The target is a bacterial DUF7710 domain-containing protein.

Target sequence: MLVPFREQVLAMHPPDSVWIFVGAKARFPSGVFANVADAEKWIAEHRLTGVLTEYRVGVGAFDQALREGTFEPRDEREKSPEFIGRFSSASQKHYHYEDGARD

Starting nanobody, numbered sequentially along the chain as the target is: QVQLVESGGGLVQAGGSLRLSCAASGLSFRTRGLGWFRQAPGKEREFVAAINFQDITDYADSVKGRFTISRDNSKNTQYLQMNSLKPEDTAVYYCAASRGPYGGFRREYGYWGQGTQVTVSS

The predicted pose of the binder on its target:
């Protein structure tokens, strides 16, 4: 068990989740943040348009959705490598931004 | 309040073309996945076309090469260009927008229009 009162011990662990920004029409993420507040400062500073999405550290989005019961594959296509590798879900927390402001 | 309103449906002869439009209010299309579905009488609603927020498109096999999805974010509008229409394309066509972050996932459309009838006569 980690010692919970030590801020420095908690700072040495990865966060439980990260926030990933993908700009409109972008093919790749352009920023990863430990929290929404830091991401939103950056998005506002540069007047960005795109989507900020939460991802759990250490588990893929497909597997997280199965674990939480928010997704259940209906056929073999929805268990394929292509489907799993492209997976995202409305159950992931996410926010839309237009010109630096949350939509 | 979110509203999606389709237009451009109608009666057309086989081999003809139609362009469907869907304008949204209360929701910005710019960062969302968009799509079209259709439902013929007595059938389940089926996927037709989608465009994700990165402008990557996907089509049902039955319409590939004949239908094209597009959008004009400045007008908050998406389109479905339907060419080489066949009687089996007869259906109510629904525009949709995704509830997901990126919009590539056919099962997570949560914003729907009321539909527009397309009838293709032989």

All structures and changes in binding described here are computed predictions, not measurements.

When R107K is applied to the starting design, contact with the target is predicted to weaken. The binder's Arg107, in CDR3, rests against the target's Phe71 and Arg74, hydrogen-bonds to the Glu72 backbone and forms a salt bridge with Glu78. Lysine keeps the charge but holds none of these contacts, which suggests that arginine's broad, flat guanidinium group matters.

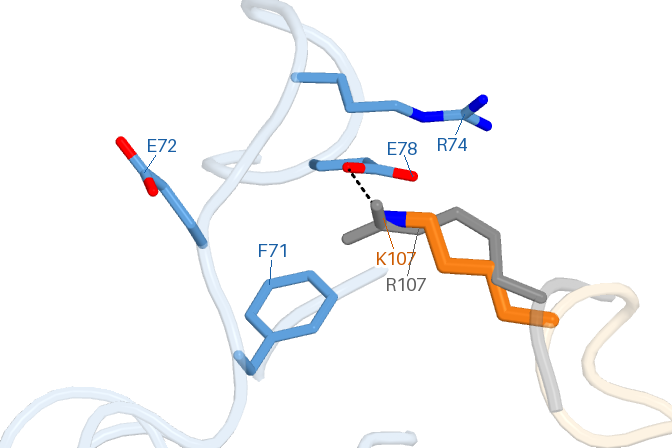
R107K beside target Phe71, Glu72, Arg74 and Glu78, with the old side chain gray, the new one orange and target residues blue. These views use one predicted model apiece and draw its polar contacts as dashes; the text counts only contacts that most of the models share.

R107A in the binder is also expected to weaken binding. Alanine makes no lasting contact, and the nearby binder Phe105 loses its packing on target Phe71 and Phe83. New contacts elsewhere, including a salt bridge from binder Asp58 to target Arg86, apparently do not compensate.

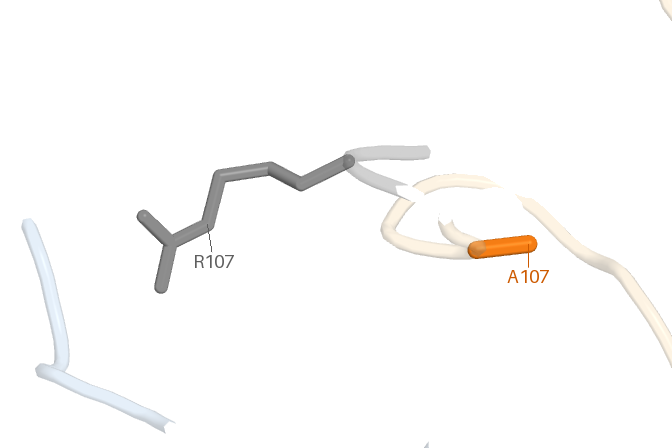
R107A, with the old binder overlaid on the new pose.

Once Q54N+F105P is in the sequence, predicted affinity is far lower, and no reliable complex emerges. In the starting design, still the current lead, Gln54 of CDR2 hydrogen-bonds to the backbone of target Ala26, while Phe105 lies against target Phe71, Phe83 and Phe87. Proline removes that aromatic ring and may distort CDR3, but the effects of the two mutations cannot be separated.

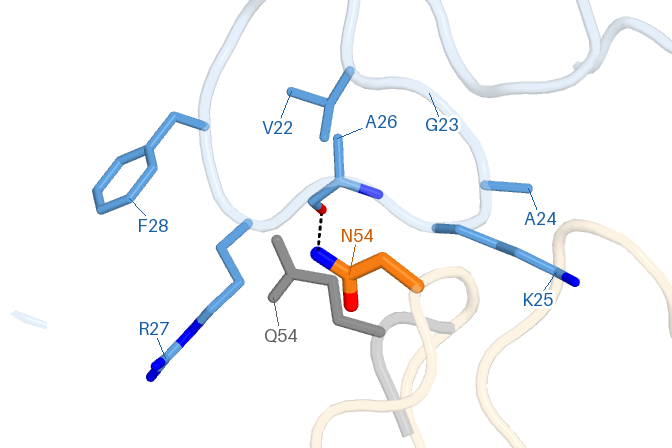
Q54N near target Ala24, Lys25 and Ala26.

As far as modelled binding goes, T31Q is detrimental. Thr31 of CDR1 fits against target Thr49 and Gly50 and hydrogen-bonds to His96. The longer glutamine reaches the target's Tyr97 backbone instead, giving up the bonds to His96, and binder Ser28, Arg30 and Arg32 also lose contacts. A short side chain seems to seat this loop better.

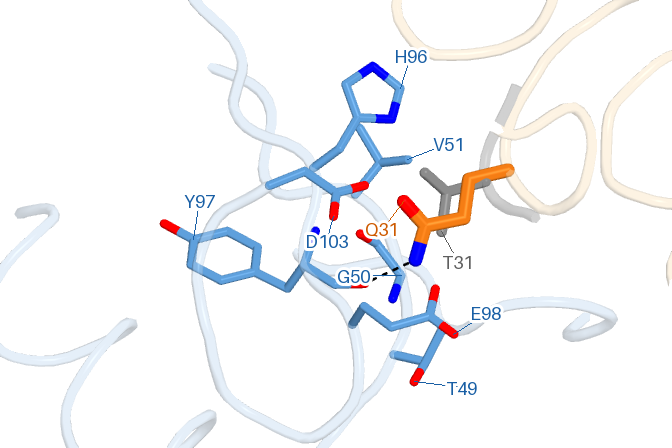
T31Q among target Thr49, Gly50, His96 and Tyr97.

With G100A applied, the predicted interaction weakens sharply and the binder has no dependable placement. Gly100 of CDR3 only grazes target Ser89, Ala90, His94 and His96. Alanine adds a methyl group that cannot hydrogen-bond, but the contacts do not explain so large a loss.

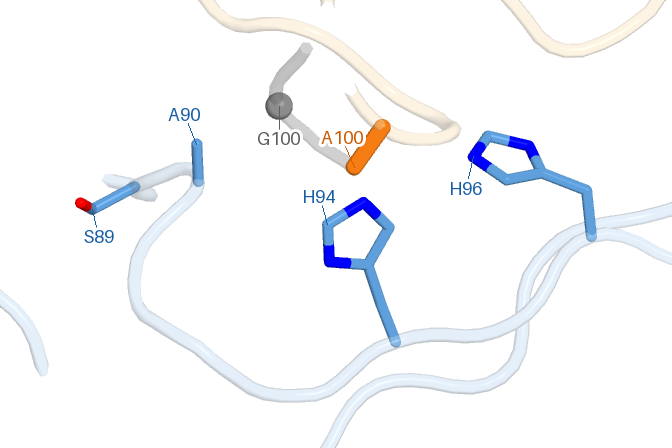
G100A overlaid on the earlier pose, near target Ser89, Ala90, His94 and His96.

Y102F+G104K in CDR3 is predicted to weaken binding greatly, leaving no credible pose. Binder Tyr102 packs against target Val22, Val51 and Ser88 and hydrogen-bonds to Thr53, whereas Gly104 has no stable partner. Either the missing hydroxyl or the bulky, charged lysine could be responsible.

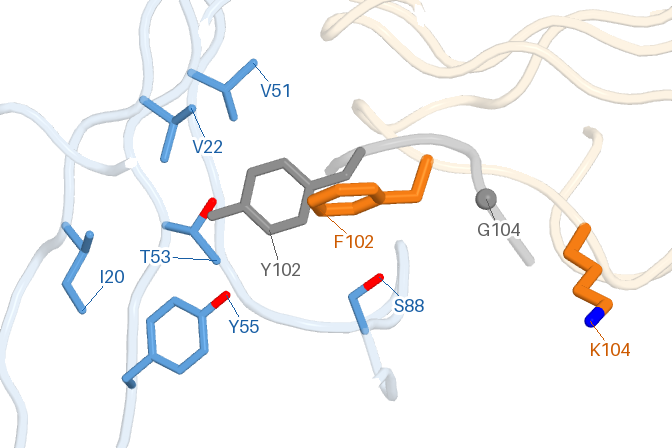
Y102F+G104K, with target Val22, Val51, Thr53 and Ser88.

Once P101Q is introduced, computed affinity is lower. Pro101 of CDR3 nestles against target Thr53, Ser88 and His94. Glutamine touches Val51 and hydrogen-bonds to Gln92 instead, while the adjacent binder Tyr102 loses its hold on target Val22, Val51 and Thr53. The rigid proline ring probably helps position its neighbour as well as packing in its own right.

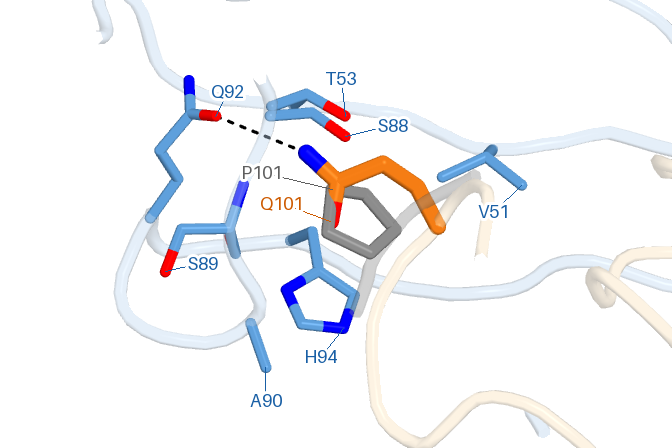
P101Q among target Val51, Thr53, Ser88, Gln92 and His94.

For predicted binding, Q54N+R107E is unfavourable. The binder's Asn54 preserves the hydrogen bond to the target's Ala26 backbone, though not the packing. Glu107 finds no steady partner, and binder Glu108 loosens from target Ser89 and Ala90. Reversing the charge near target Glu78 is the likelier cause, given the earlier single mutations at 107.

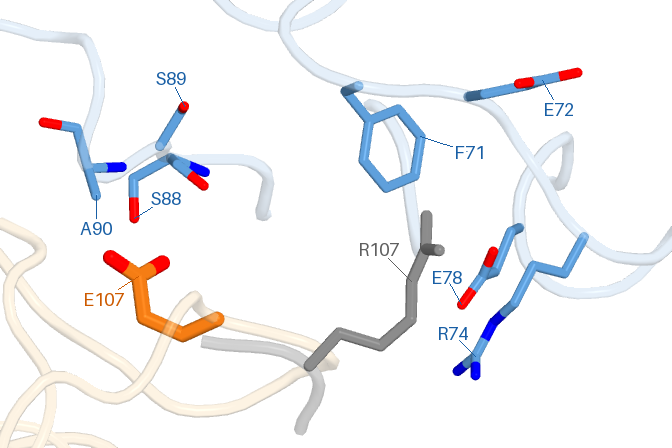
R107E, with target Phe71, Glu72, Arg74 and Glu78.

When T31N+R107L is applied, contact with the target should weaken severely, and the model cannot settle on a complex. Asparagine reshapes the CDR1 side chain that bonds to target His96, and leucine cannot form a salt bridge with target Glu78. Both positions have proved sensitive alone, so both may contribute.

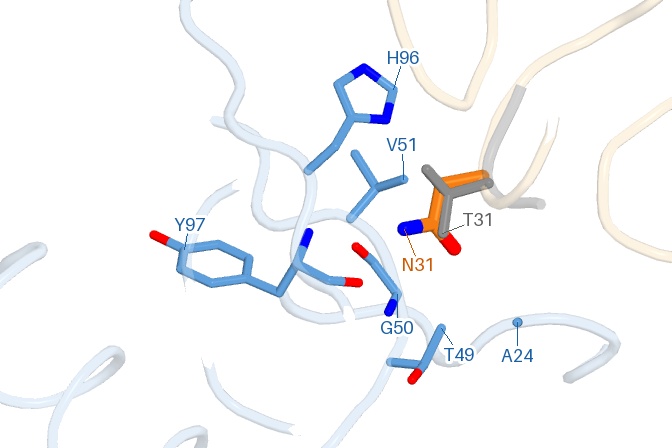
T31N overlaid on the earlier pose, near target Thr49, Gly50 and His96.

R107Y+E108A in the binder is expected to reduce binding drastically, again without a trustworthy pose. Besides removing the arginine's charge, it strips the side chain from Glu108, which packs on target Ser89 and Ala90 and hydrogen-bonds to both. The pair plausibly releases this stretch of CDR3 from the target.

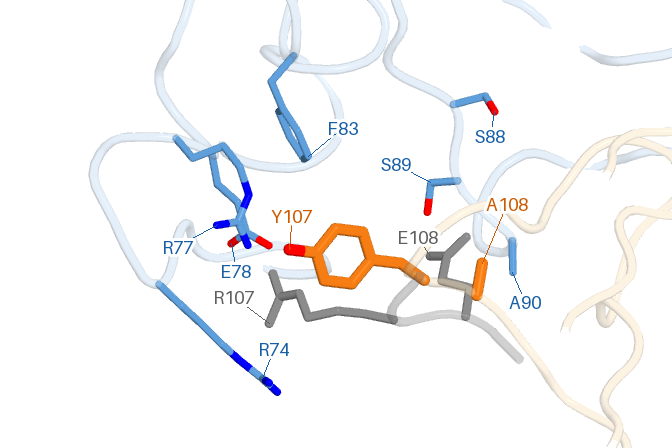
R107Y+E108A overlaid on the earlier pose, with target Arg74, Glu78, Ser89 and Ala90.

Once S28R is in the sequence, predicted affinity is higher. Ser28 of CDR1 offers a hydrogen bond to target Glu98. Arginine turns this into a salt bridge and also reaches target Asp103, so a long, positive side chain appears well matched to this acidic patch. The variant becomes the current lead.

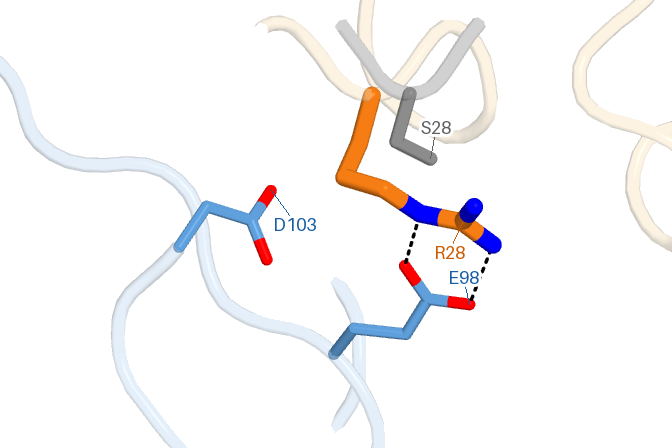
S28R beside target Glu98 and Asp103.

As far as computed binding goes, R28Y+G100R is highly detrimental, yielding no reliable pose. Tyrosine forfeits the new salt bridge with target Glu98, and arginine brings a long, charged chain to a position close to target Ser89, Ala90, His94 and His96. Crowding there is plausible but is not tested separately.

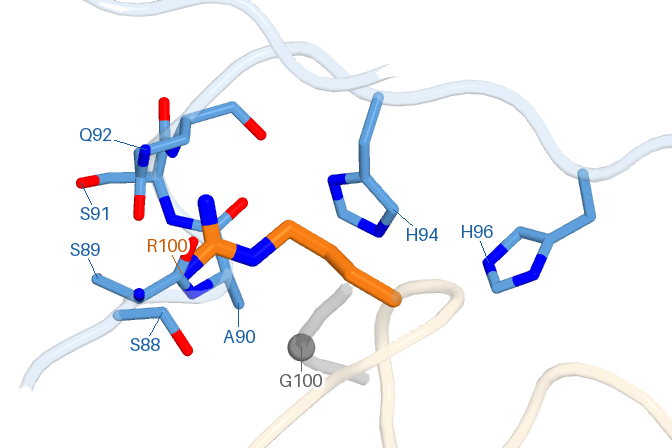
G100R overlaid on the earlier pose, among target Ser88, Ser89, Ala90, His94 and His96.

When R30N+G100N is applied, contact with the target is predicted to strengthen. In CDR1, Asn30 gives up the arginine's salt bridges with target Glu98 and Asp99, although binder Arg32 gains one with Asp103. In CDR3, Asn100 packs on target Ser88 and Ser89 and hydrogen-bonds to both the side chain and backbone of Ser88. A compact amide seems to suit this polar loop, though neither mutation is tested alone. Both join S28R in the current lead.

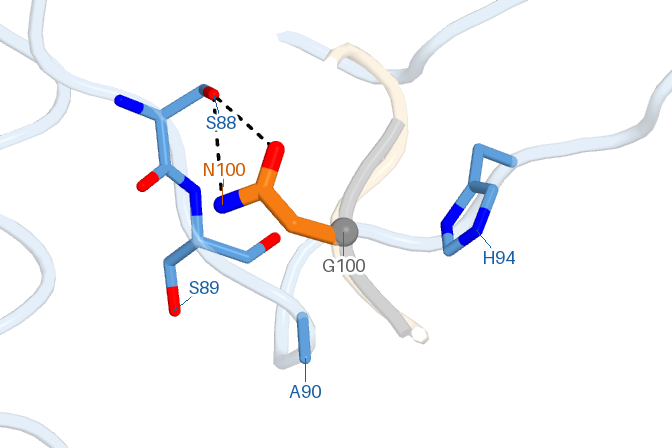
G100N beside target Ser88, Ser89, Ala90 and His94.

G104L in the binder is expected to leave binding about as it is. Like glycine, leucine makes no sustained contact from this CDR3 position. Binder Phe53 gains contacts with target Gly23, Ala24 and Lys25, while binder Asp55, Asn100 and Pro101 lose some, and the changes may cancel. The current lead keeps its glycine.

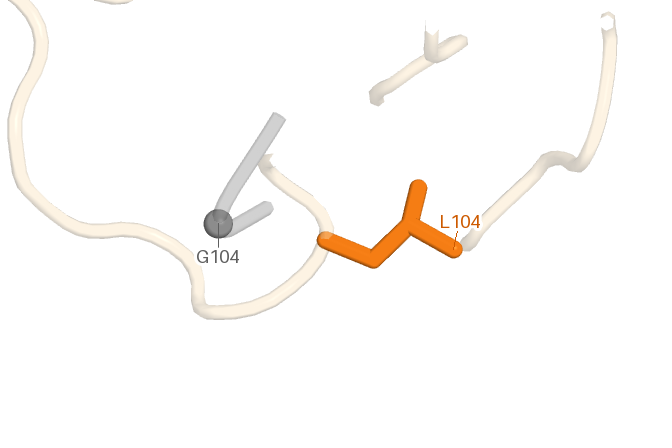
G104L, with no target residue close enough to be drawn.

With P101G+Y102N in the sequence, modelled affinity is much lower and no convincing complex forms. In the current lead, binder Pro101 packs on target Thr53 and His94, and Tyr102 on Val22, Val51, Thr53 and Ser88. Removing both rings probably leaves this strand surface uncovered and the loop more flexible.

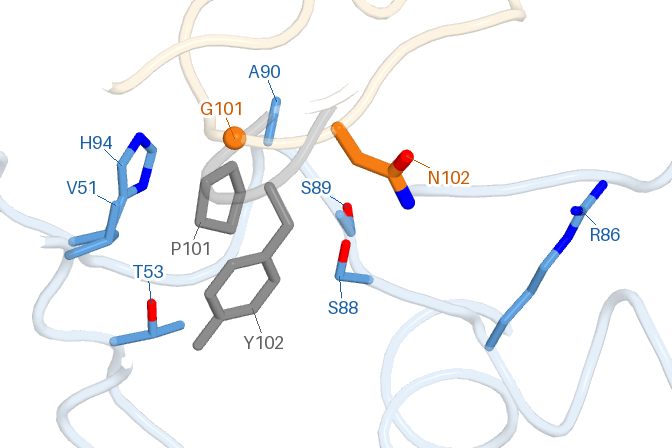
P101G+Y102N overlaid on the earlier pose, near target Val51, Thr53, Ser88 and His94.

For predicted binding, D58N+F105G is beneficial. Position 58 in CDR2 has no steady contact before or after, and by this stage binder Phe105 packs only on target Arg86, a contact that glycine abandons. Elsewhere, binder Asn30 gains a hydrogen bond to target Glu98 and Arg32 gains one to His96, while Asp55, Pro101 and Tyr102 lose contacts. The benefit may come from an indirect reseating of the loops, but the contacts do not settle this. Both mutations enter the current lead.

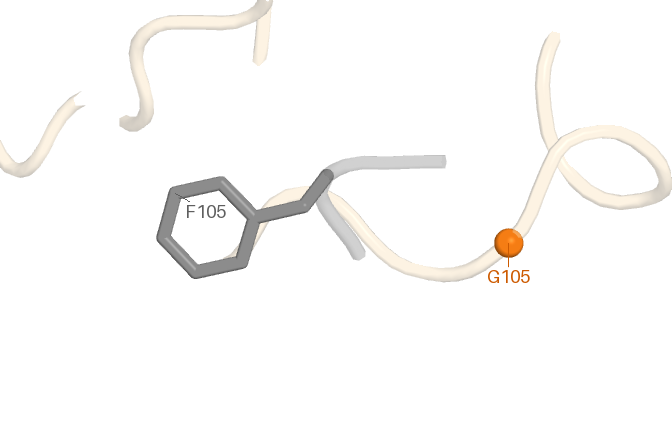
F105G, with the old binder overlaid on the new pose.

When P101M+R107G is applied, the predicted interaction weakens markedly, and the binder cannot be placed with confidence. Flexible methionine replaces the proline now resting on target Val51, His94 and His96, and glycine removes the side chain linked to target Glu72 and Glu78. The loss agrees with the single mutations at both positions, and the variant is set aside.

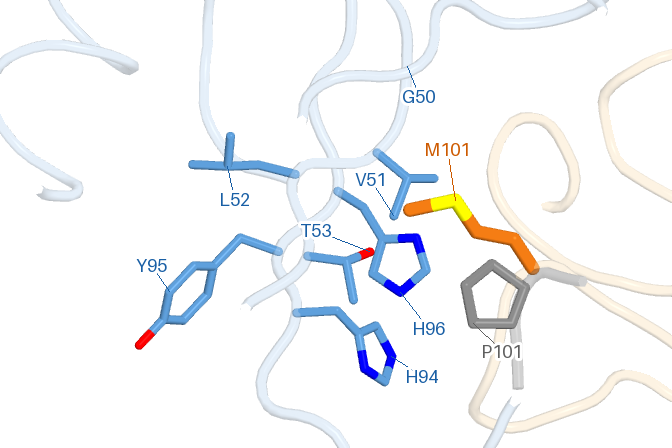
P101M overlaid on the earlier pose, among target Val51, Thr53, His94 and His96.

The best design overall carries S28R+R30N+D58N+G100N+F105G. It has a confidently modelled interface and is predicted to bind far better than the starting nanobody.

Final sequence: QVQLVESGGGLVQAGGSLRLSCAASGLRFNTRGLGWFRQAPGKEREFVAAINFQDITNYADSVKGRFTISRDNSKNTQYLQMNSLKPEDTAVYYCAASRNPYGGGRREYGYWGQGTQVTVSS

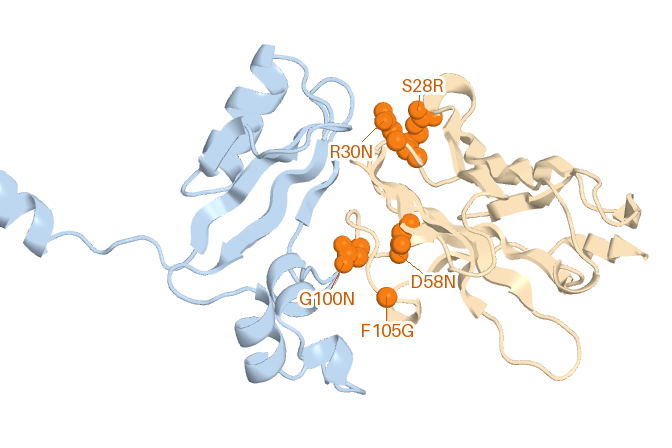
The final complex, with the target pale blue, the binder pale orange and the side chains that differ from the start shown as orange spheres.

The predictions favour a CDR1 that meets the target's acidic Glu98 and Asp103 with arginines at binder positions 28 and 32, and keeps a short threonine at 31 against target His96. In CDR2, Phe53 covers target Val22 and Val51 and Gln54 bonds to the Ala26 backbone, although Phe53 is never varied and Gln54 never alone. In CDR3, they favour a small polar amide at 100 for target Ser88, a rigid proline at 101 against the strands, and arginine at 107 for target Glu72 and Glu78. Tyr102 and Glu108 appear worth keeping, on the evidence of paired mutations only. Position 104 tolerates leucine, and the final design does without an aromatic ring at 105. The predictions argue against lengthening the side chain at 31, placing alanine or probably arginine at 100, replacing Pro101, and exchanging Arg107 even for lysine.